Q: A lone tryptophan stands out in a target surface rich in threonine, glycine, serine and alanine. It belongs to a spore coat protein U/FanG domain-containing protein from Burkholderiales, possibly just one domain of it.

The target sequence is: MQVSSSRRHLAASALLTLATQAAVAASANGSFQVQATVVSACTVSGSLLNFGGSIDPLVSSVPIDASSTLTVRCTNTTPYSVALDAGLHAGGGAVFGSRSMSNGAQTIGYQLYLDSGRATVWGNGTAGSSPVAGTGTGSNQSLTIYGRLPSLTGAVPGNYSDTVTITISY

The starting binder, a nanobody, is: EVQLLESGGGEVQPGGSLRLSCAASGFTKPPDSTHWYRQAPGKQREWVSTIIGKDKTFYAESVKGRFTISRDNAKNTLYLQMSSLRAEDTAVYYCARSGVDNVQADVWGQGTLVTVKP

Predicted complex (target, then binder):
């Protein structure tokens, strides 16, 4: 935007219009841009989900439920989706219904859910699974991973583990 | 008291269309995200679709291209337009709502039955 007071109102009538014109205050202006670019960004981290360190399959009641926390932080207003993969031992495919922990030779099935009623499998939106969608606030948002170990039938003693990869898309 | 009420379910022929509605009442904050889920007899509940804000939408692969989620903020109502319906779409359909303080779906409706029959 430019504000300028320049004017020239000169015509042949300058004959007597040259009476003393009041001085017009002169001003000039300019501008410059001040800019910043704020980008969308997200972070995600999980914590151990532990079904127990001393499960006795002869006396334990099934299902065994456990939970852990996943922390999301996304820039304010940034929509995001948090997906889990099926882990490393899902029966030869990336099928969410076959999540398993392994002790090297043996497996025990488990499942991860996005709700406390354990009705909705947390995955990536394929094969009957669902991601978790949300909107960033600029601050940490805690999500709960609800786990279930449904059966100990035929369980072999050992230390079982799996690794689940968390992906946040935004 | 907050409530979600689904409607629009019914019986339809294969290839047909239905539009589900989910009316929200009693909420003091606008939703962050709203969702459709479904549960067929004998199966686990499965995610169908999510809308965040006005127009960021997500769909399960099994319904992509056939279902459309939308929201009317003036009416506080969520919609699911279902087209090209198949027998495997037979289920009770639930709406759900999440907020920025409670990202995992924390309010659920009671469901509306969709039956696809020849």
């Amino acid at each position: 935007m430019q504000v300028s007071s320049s004017r020239r109102h000169l015509a042949a009538s300058a004959l007597l219009t040259l009476a003393t014109q009041a001085a017009v205050a002169a001003s000039a202006n300019g501008s410059f841009q001040v800019q910043a670019t704020v980008v969308s960004a997200c972070t995600v981290s999980g914590s151990l989900l532990n079904f127990g360190g001393s499960i006795d399959p002869l006396v334990s009641s099934v299902p065994i439920d456990a939970s852990s926390t996943l922390t999301v932080r996304c820039t304010n207003t940034t929509p995001y989706s948090v997906a889990l993969d099926a882990g490393l031992h899902a029966g030869g495919g990336a099928v969410f219904g076959s999540r398993s922990m392994s002790n090297g030779a043996q497996t025990i099935g488990y499942q991860l859910y996005l709700d406390s009623g354990r009705a909705t499998v947390w995955g990536n939106g394929t094969a009957g699974s669902s991601p978790v969608a949300g909107t960033g606030t600029g601050s940490n948002q805690s999500l709960t991973i609800y786990g279930r170990l449904p059966s100990l039938t035929g369980a072999v003693p050992g230390n079982y583990s799996d690794t689940v990869t968390i992906t946040i898309s935004y | 008291e907050v409530q979600l009420l689904e409607s629009g379910g019914g019986e339809v022929q294969p290839g047909g269309s239905l539009r589900l509605s989910c009316a929200a009442s009693g909420f003091t904050k606008p939703p962050d995200s709203t969702h459709w889920y479904r549960q067929a007899p004998g199966k686990q509940r499965e995610w169908v679709s999510t809308i965040i804000g006005k127009d960021k939408t997500f769909y399960a692969e099994s319904v992509k291209g056939r279902f459309t989620i939308s929201r009317d903020n003036a009416k506080n109502t969520l919609y699911l337009q279902m087209s090209s319906l198949r027998a495997e779409d037979t289920a009770v359909y639930y709406c759900a709502r999440s907020g920025v303080d409670n990202v995992q779906a924390d309010v659920w409706g009671q469901g509306t039955l969709v039956t696809v029959k020849p």

How do they meet?

A: Every structure and binding effect here comes from computation rather than measurement. Numbering runs sequentially along each chain, not by an antibody scheme. The binder's CDR1 loop reaches target Thr135, CDR2 covers target Pro79 and Ala133, and CDR3 meets target Gln141, Leu143 and Thr144. Its framework lies against the loop carrying that tryptophan, target Trp122.

Q: Would I52A likely compromise the binder's hold on the target?

A: Yes, the hold is predicted to weaken. Ile52 in CDR2 rests against target Pro79, Ala133 and Gly134, and with alanine the binder has no reliable placement. Losing nonpolar surface may be costly in this particular sequence. The starting design remains the current lead.

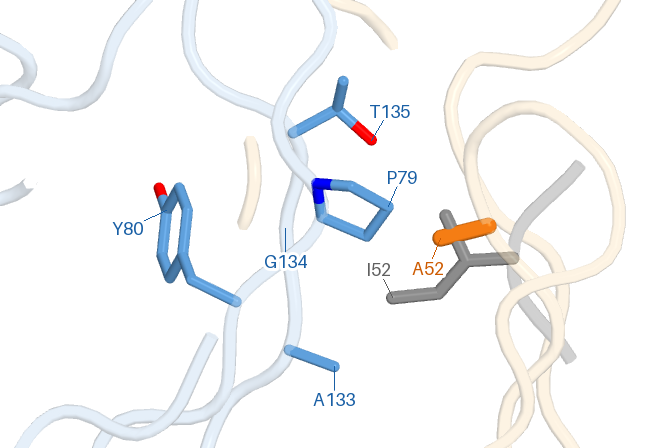
I52A is shown near target Pro79, Ala133 and Gly134, with the old side chain gray, the new one orange and target residues blue. Throughout, dashed lines are the polar contacts of just the one model drawn; a bond that most other predictions lack is treated as absent in the text.

Q: Would I52K+V100F be a step backward for this binder?

A: Yes, predicted binding worsens greatly. Lysine brings a charge to the nonpolar contact with target Pro79, while phenylalanine enlarges a CDR3 residue whose backbone hydrogen-bonds to target Gln141. No trustworthy arrangement emerges, and either mutation could be responsible.

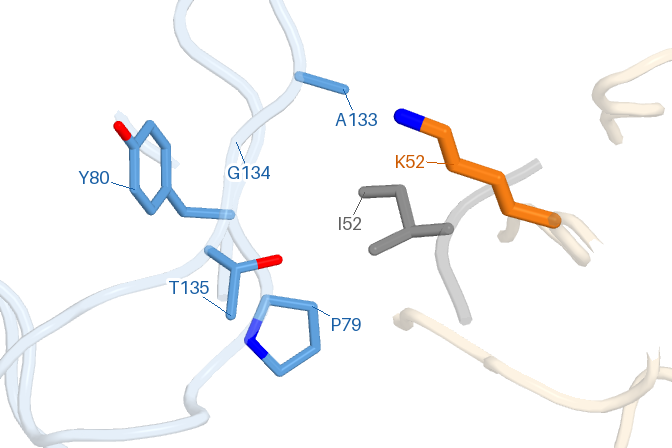
I52K is shown beside target Pro79, Ala133 and Gly134.

Q: What is the expected binding outcome of S33D+K56R?

A: Probably much diminished binding. In the current lead, Ser33 in CDR1 only grazes target Ala133, and Lys56 in CDR2 leans on target Pro79. An acid near a nonpolar methyl group may be unfavorable, but the candidate's position is uncertain and the arginine could also matter.

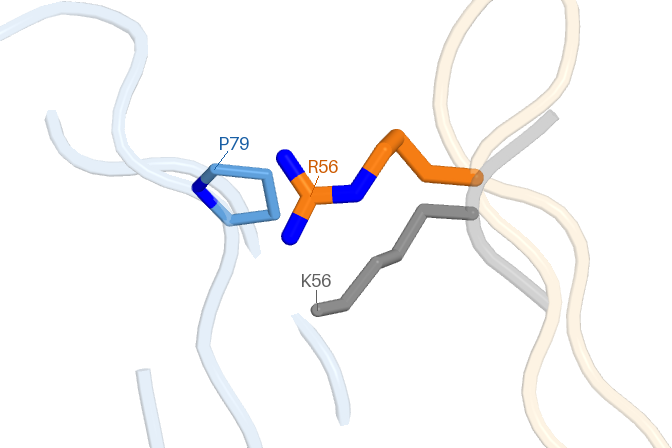
K56R is shown with target Pro79.

Q: Would T50I likely loosen the binder's hold?

A: Yes, it is expected to loosen considerably. Thr50 in CDR2 sits against target Ala133, whereas the isoleucine candidate finds no dependable fit. Isoleucine is larger and lacks the hydroxyl, so crowding or lost polarity could be the cause.

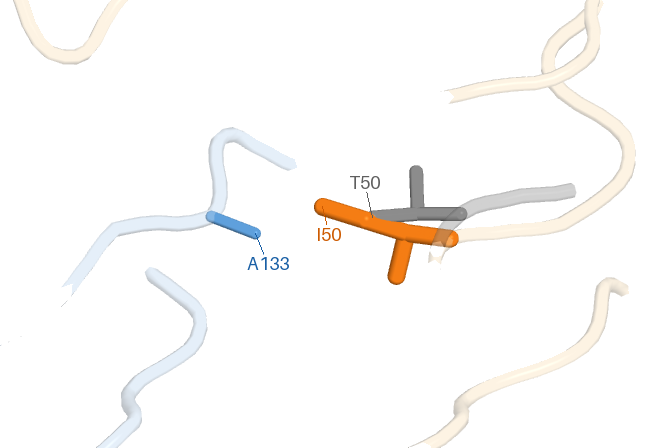
T50I is shown with target Ala133.

Q: Would G99T be a step backward?

A: No, it is predicted to be a large step forward, and it becomes the current lead. Neither glycine nor threonine at this CDR3 position keeps steady contact with the target. Elsewhere, binder Gln44 gains contact with target Val121 and binder Val100 with target Thr137, while binder Ile52 leaves target Ala133. Threonine restricts the backbone more than glycine does, so it may steady a useful loop shape.

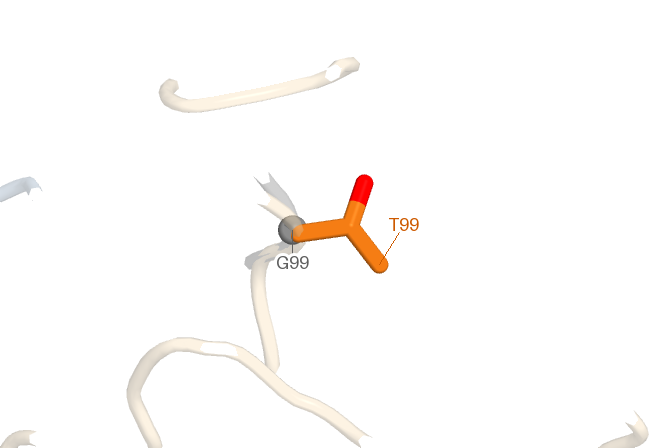
G99T is shown with no target residue close enough to draw.

Q: What is the expected outcome of V103L+Q104W?

A: Probably far weaker binding. In CDR3, Val103 touches target Leu143, while Gln104 lies against target Leu143 and Thr144 and hydrogen-bonds to the backbone of target Leu114 and Thr144. The candidate cannot be placed reliably. Tryptophan cannot reproduce glutamine's combination of donor and acceptor, a plausible cost, although the leucine may contribute.

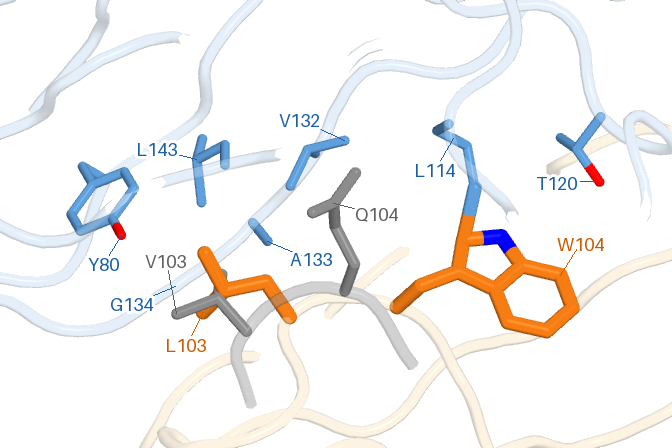
V103L+Q104W is shown near target Leu114, Val132 and Leu143.

Q: Would D32Q+V100N likely compromise the hold?

A: Yes, the predicted loss is large. Asp32 in CDR1 hydrogen-bonds to the backbone and side chain of target Thr135, and binder Val100 engages target Thr137 and Gln141. Neither replacement keeps a lasting contact. Binder Ile52 regains target Ala133, but binder Gln44 loses target Val121. Loosening CDR1 and CDR3 together may explain the decline.

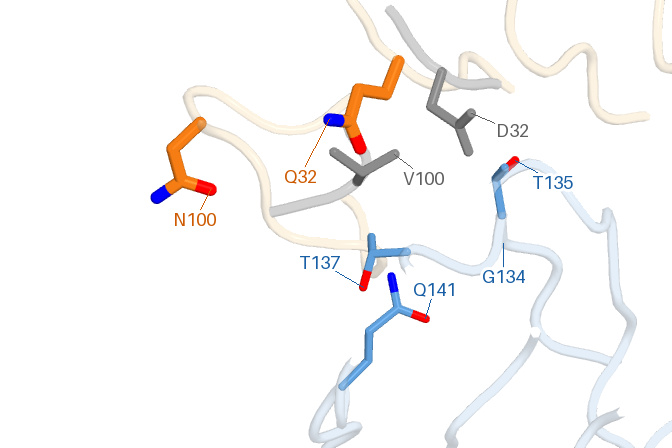
D32Q+V100N is shown near target Thr135, Thr137 and Gln141.

Q: Would Q104F set this binder back?

A: Yes, modelled binding worsens sharply, and no convincing bound arrangement remains. Phenylalanine's side chain cannot make glutamine's hydrogen bonds to the backbone of target Leu114 and Thr144. Together with the tryptophan candidate, this single mutation suggests that the spot suits a slim polar amide better than an aromatic ring.

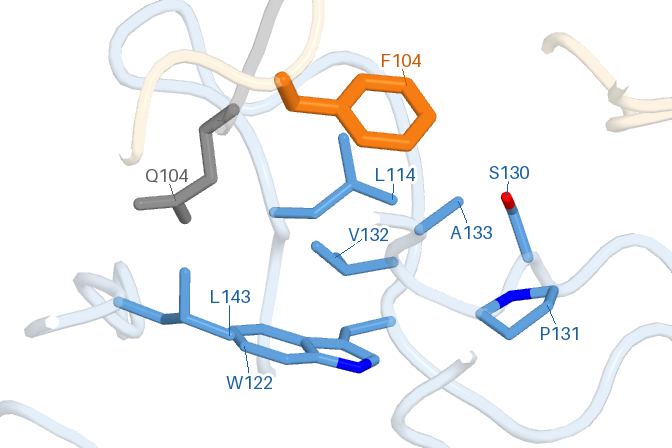
Q104F is shown among target Leu114, Trp122, Val132 and Leu143.

Q: What binding outcome is expected from P31L+I52V?

A: Probably improved binding, and both mutations join G99T in the current lead. Pro31 in CDR1 has no stable target contact, but leucine nestles against target Thr77 and Thr135, with its backbone hydrogen-bonding to the latter. Binder Val52 keeps target Pro79 and Gly134 and adds Thr135. Binder Phe58 gains target Ala133, and binder Glu61 bonds backbone to backbone with target Gly125. These gains seem to outweigh binder Asp32 losing its bonds to target Thr135, though neither mutation can take sole credit.

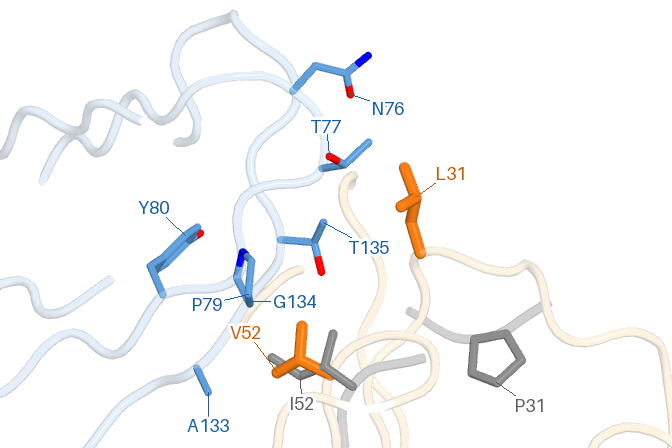
P31L+I52V is shown near target Thr77, Pro79 and Thr135.

Q: Would T50V+K56I likely weaken the grip?

A: Yes, it is predicted to weaken greatly. Binder residues 50 and 56 still meet target Ala133 and Pro79 respectively, and binder Phe58 losing target Ala133 hardly explains so large a drop. Valine, like the earlier isoleucine, removes the hydroxyl of Thr50, which may matter, but so may replacing the lysine.

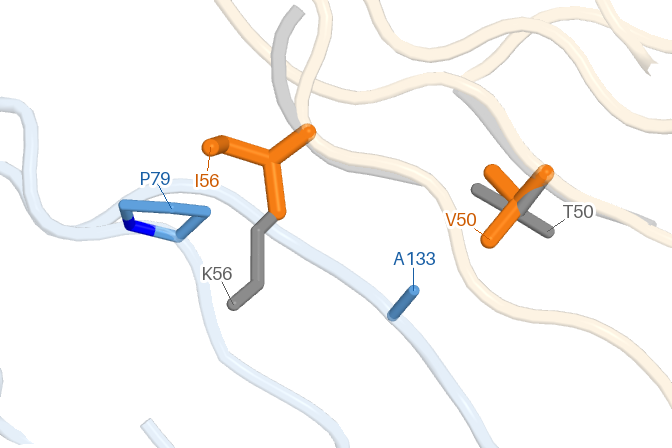
T50V+K56I is shown with target Pro79 and Ala133.

Q: Would V52R+F58N be a step backward?

A: Yes, computed binding worsens. Binder Arg52 touches target Pro79 and Ala133 and adds hydrogen bonds to the backbone of target Tyr80 and Gly134. However, Asn58 in CDR2 gives up the phenylalanine's contacts with target Tyr80, Ser81 and Ala133, and binder Leu31 disengages from target Thr77 and Thr135. The new bonds apparently fail to repay the lost packing.

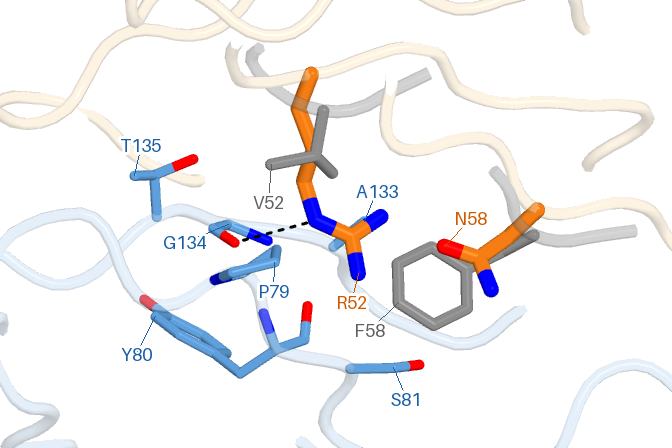
V52R+F58N is shown near target Pro79, Tyr80, Ser81 and Gly134.

Q: What is the expected binding outcome of K56S+V100Y?

A: Probably much poorer binding. Binder Ser56 still touches target Pro79. Binder Tyr100 keeps target Thr137, reaches target Thr135 and hydrogen-bonds to target Asn76, but valine's backbone bond to target Gln141 is gone. The ring may displace CDR3, though shortening Lys56 could also be costly.

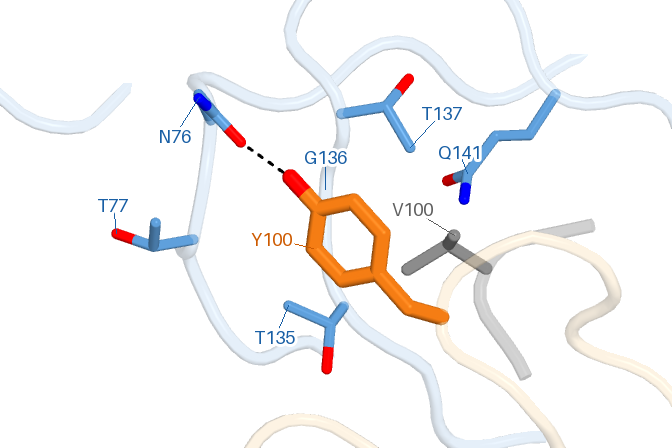
V100Y is shown near target Asn76, Thr135, Thr137 and Gln141.

Q: Would L31D+K56R likely compromise the hold on the target?

A: Yes, a weaker hold is expected. Binder Asp31 only brushes target Thr135, losing leucine's packing and backbone bond, while binder Arg56 stays on target Pro79. Binder Gln104 gains target Val132, but binder Glu61 loses its bond to target Gly125. A short, charged side chain may cover the target's threonine methyl groups poorly, although arginine's share is unresolved.

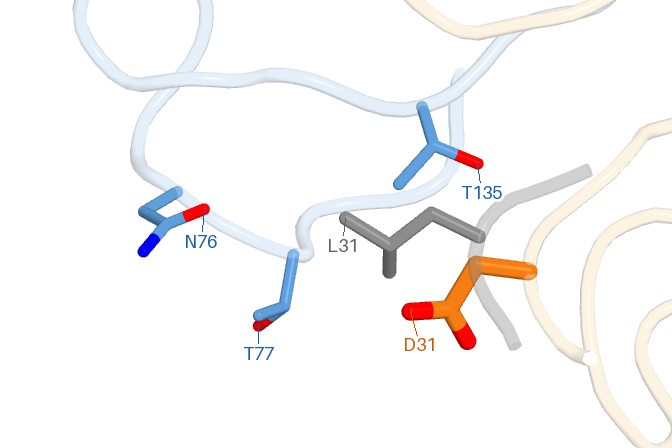
L31D is shown with target Asn76, Thr77 and Thr135.

Q: Would K29S+V52A be a step backward for this binder?

A: No, it is a predicted step forward, and both mutations enter the current lead. Position 29 in CDR1 has no persistent target contact before or after. Binder Ala52 merely skims target Pro79, Gly134 and Thr135, where valine sits snugly. Next door, however, the backbone of binder Gly53 now hydrogen-bonds to target Thr135, and binder Lys54 both touches and hydrogen-bonds to target Thr77. A smaller residue may let CDR2 settle differently. Since alanine here fares worse in the starting design, any benefit seems to depend on the other mutations, possibly including K29S.

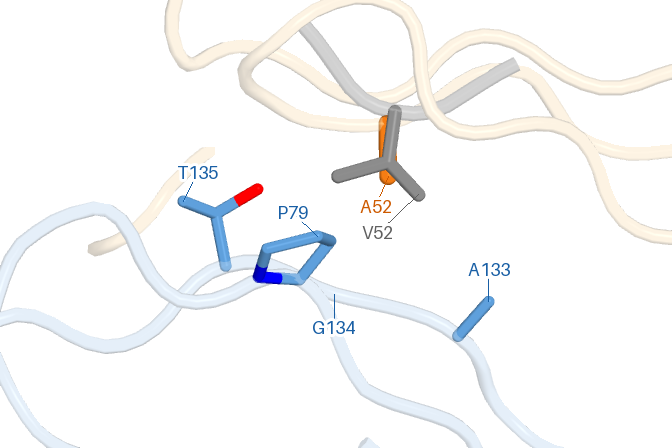
V52A is shown near target Pro79, Gly134 and Thr135.

Q: What outcome is expected from L31N+A52T?

A: Probably diminished binding. Binder Thr52 restores firmer contact with target Pro79, but binder Asn31 loses leucine's contact with target Thr77 and its backbone bond to target Thr135. The hydrogen bonds from binder Gly53 and Lys54 also disappear. Polarity at 31, bulk at 52, or both may disturb this edge of the interface.

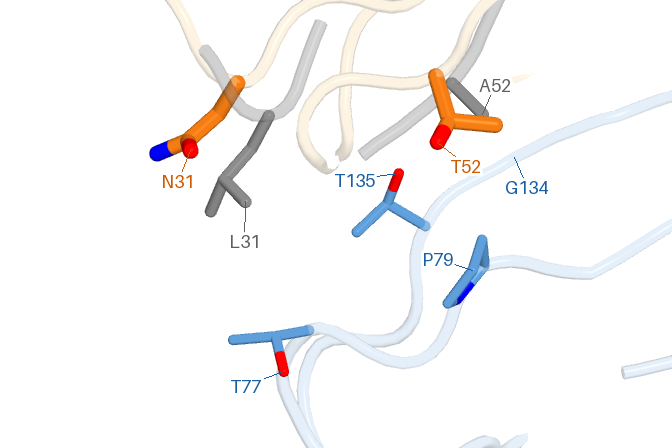
L31N+A52T is shown near target Thr77, Pro79 and Thr135.

Q: Would S98G likely compromise the binder's hold?

A: Yes, the modelled hold weakens. Ser98 in CDR3 lightly touches target Ala133, while glycine makes no steady contact, and binder Lys54 lets go of target Thr77. Added flexibility may unsettle neighboring loops, but the local contacts explain little.

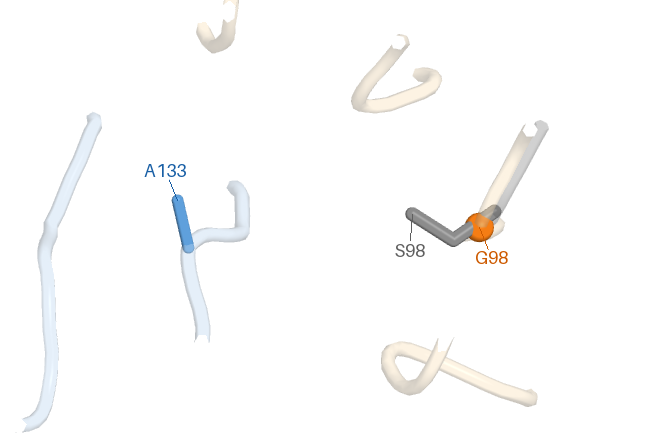
S98G is shown with target Ala133.

Q: Which design comes out best overall?

A: The one carrying K29S+P31L+I52A+G99T relative to the start. It is predicted to bind far better than the starting design, and its interface is modelled with confidence.

Its sequence is: EVQLLESGGGEVQPGGSLRLSCAASGFTSPLDSTHWYRQAPGKQREWVSTIAGKDKTFYAESVKGRFTISRDNAKNTLYLQMSSLRAEDTAVYYCARSTVDNVQADVWGQGTLVTVKP

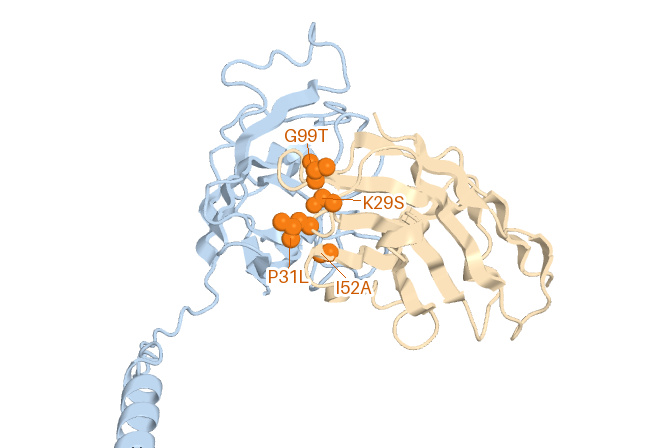
The final complex shows the target in pale blue and the binder in pale orange, with side chains that differ from the start as orange spheres.

Q: What does this target want from a binder?

A: In CDR3, the predictions favor the amide of Gln104 bonding to target backbone, with compact valines at 100 and 103 near target Gln141 and Leu143. They prefer Ser98 and Thr99 to glycine, perhaps for loop shape. In CDR1, they favor nonpolar Leu31 beside target Thr77 and Thr135.

In CDR2, they favor small, polar Thr50 on target Ala133, long Lys56 on target Pro79 and aromatic Phe58 across target Tyr80 and Ser81. Alanine suits binder position 52 in the setting where Gly53 and Lys54 reach the target. The binder's framework completes the modelled interface: Tyr37, Glu46, Trp47 and Glu61 meet the target's long loop, and Arg45 forms a salt bridge with target Asp115.

The predictions disfavor aromatic rings at binder position 104 and isoleucine at 50. Candidates with rings at 100, polar residues at 31 or replacements for Lys56 also fare worse, though that evidence comes only from paired mutations.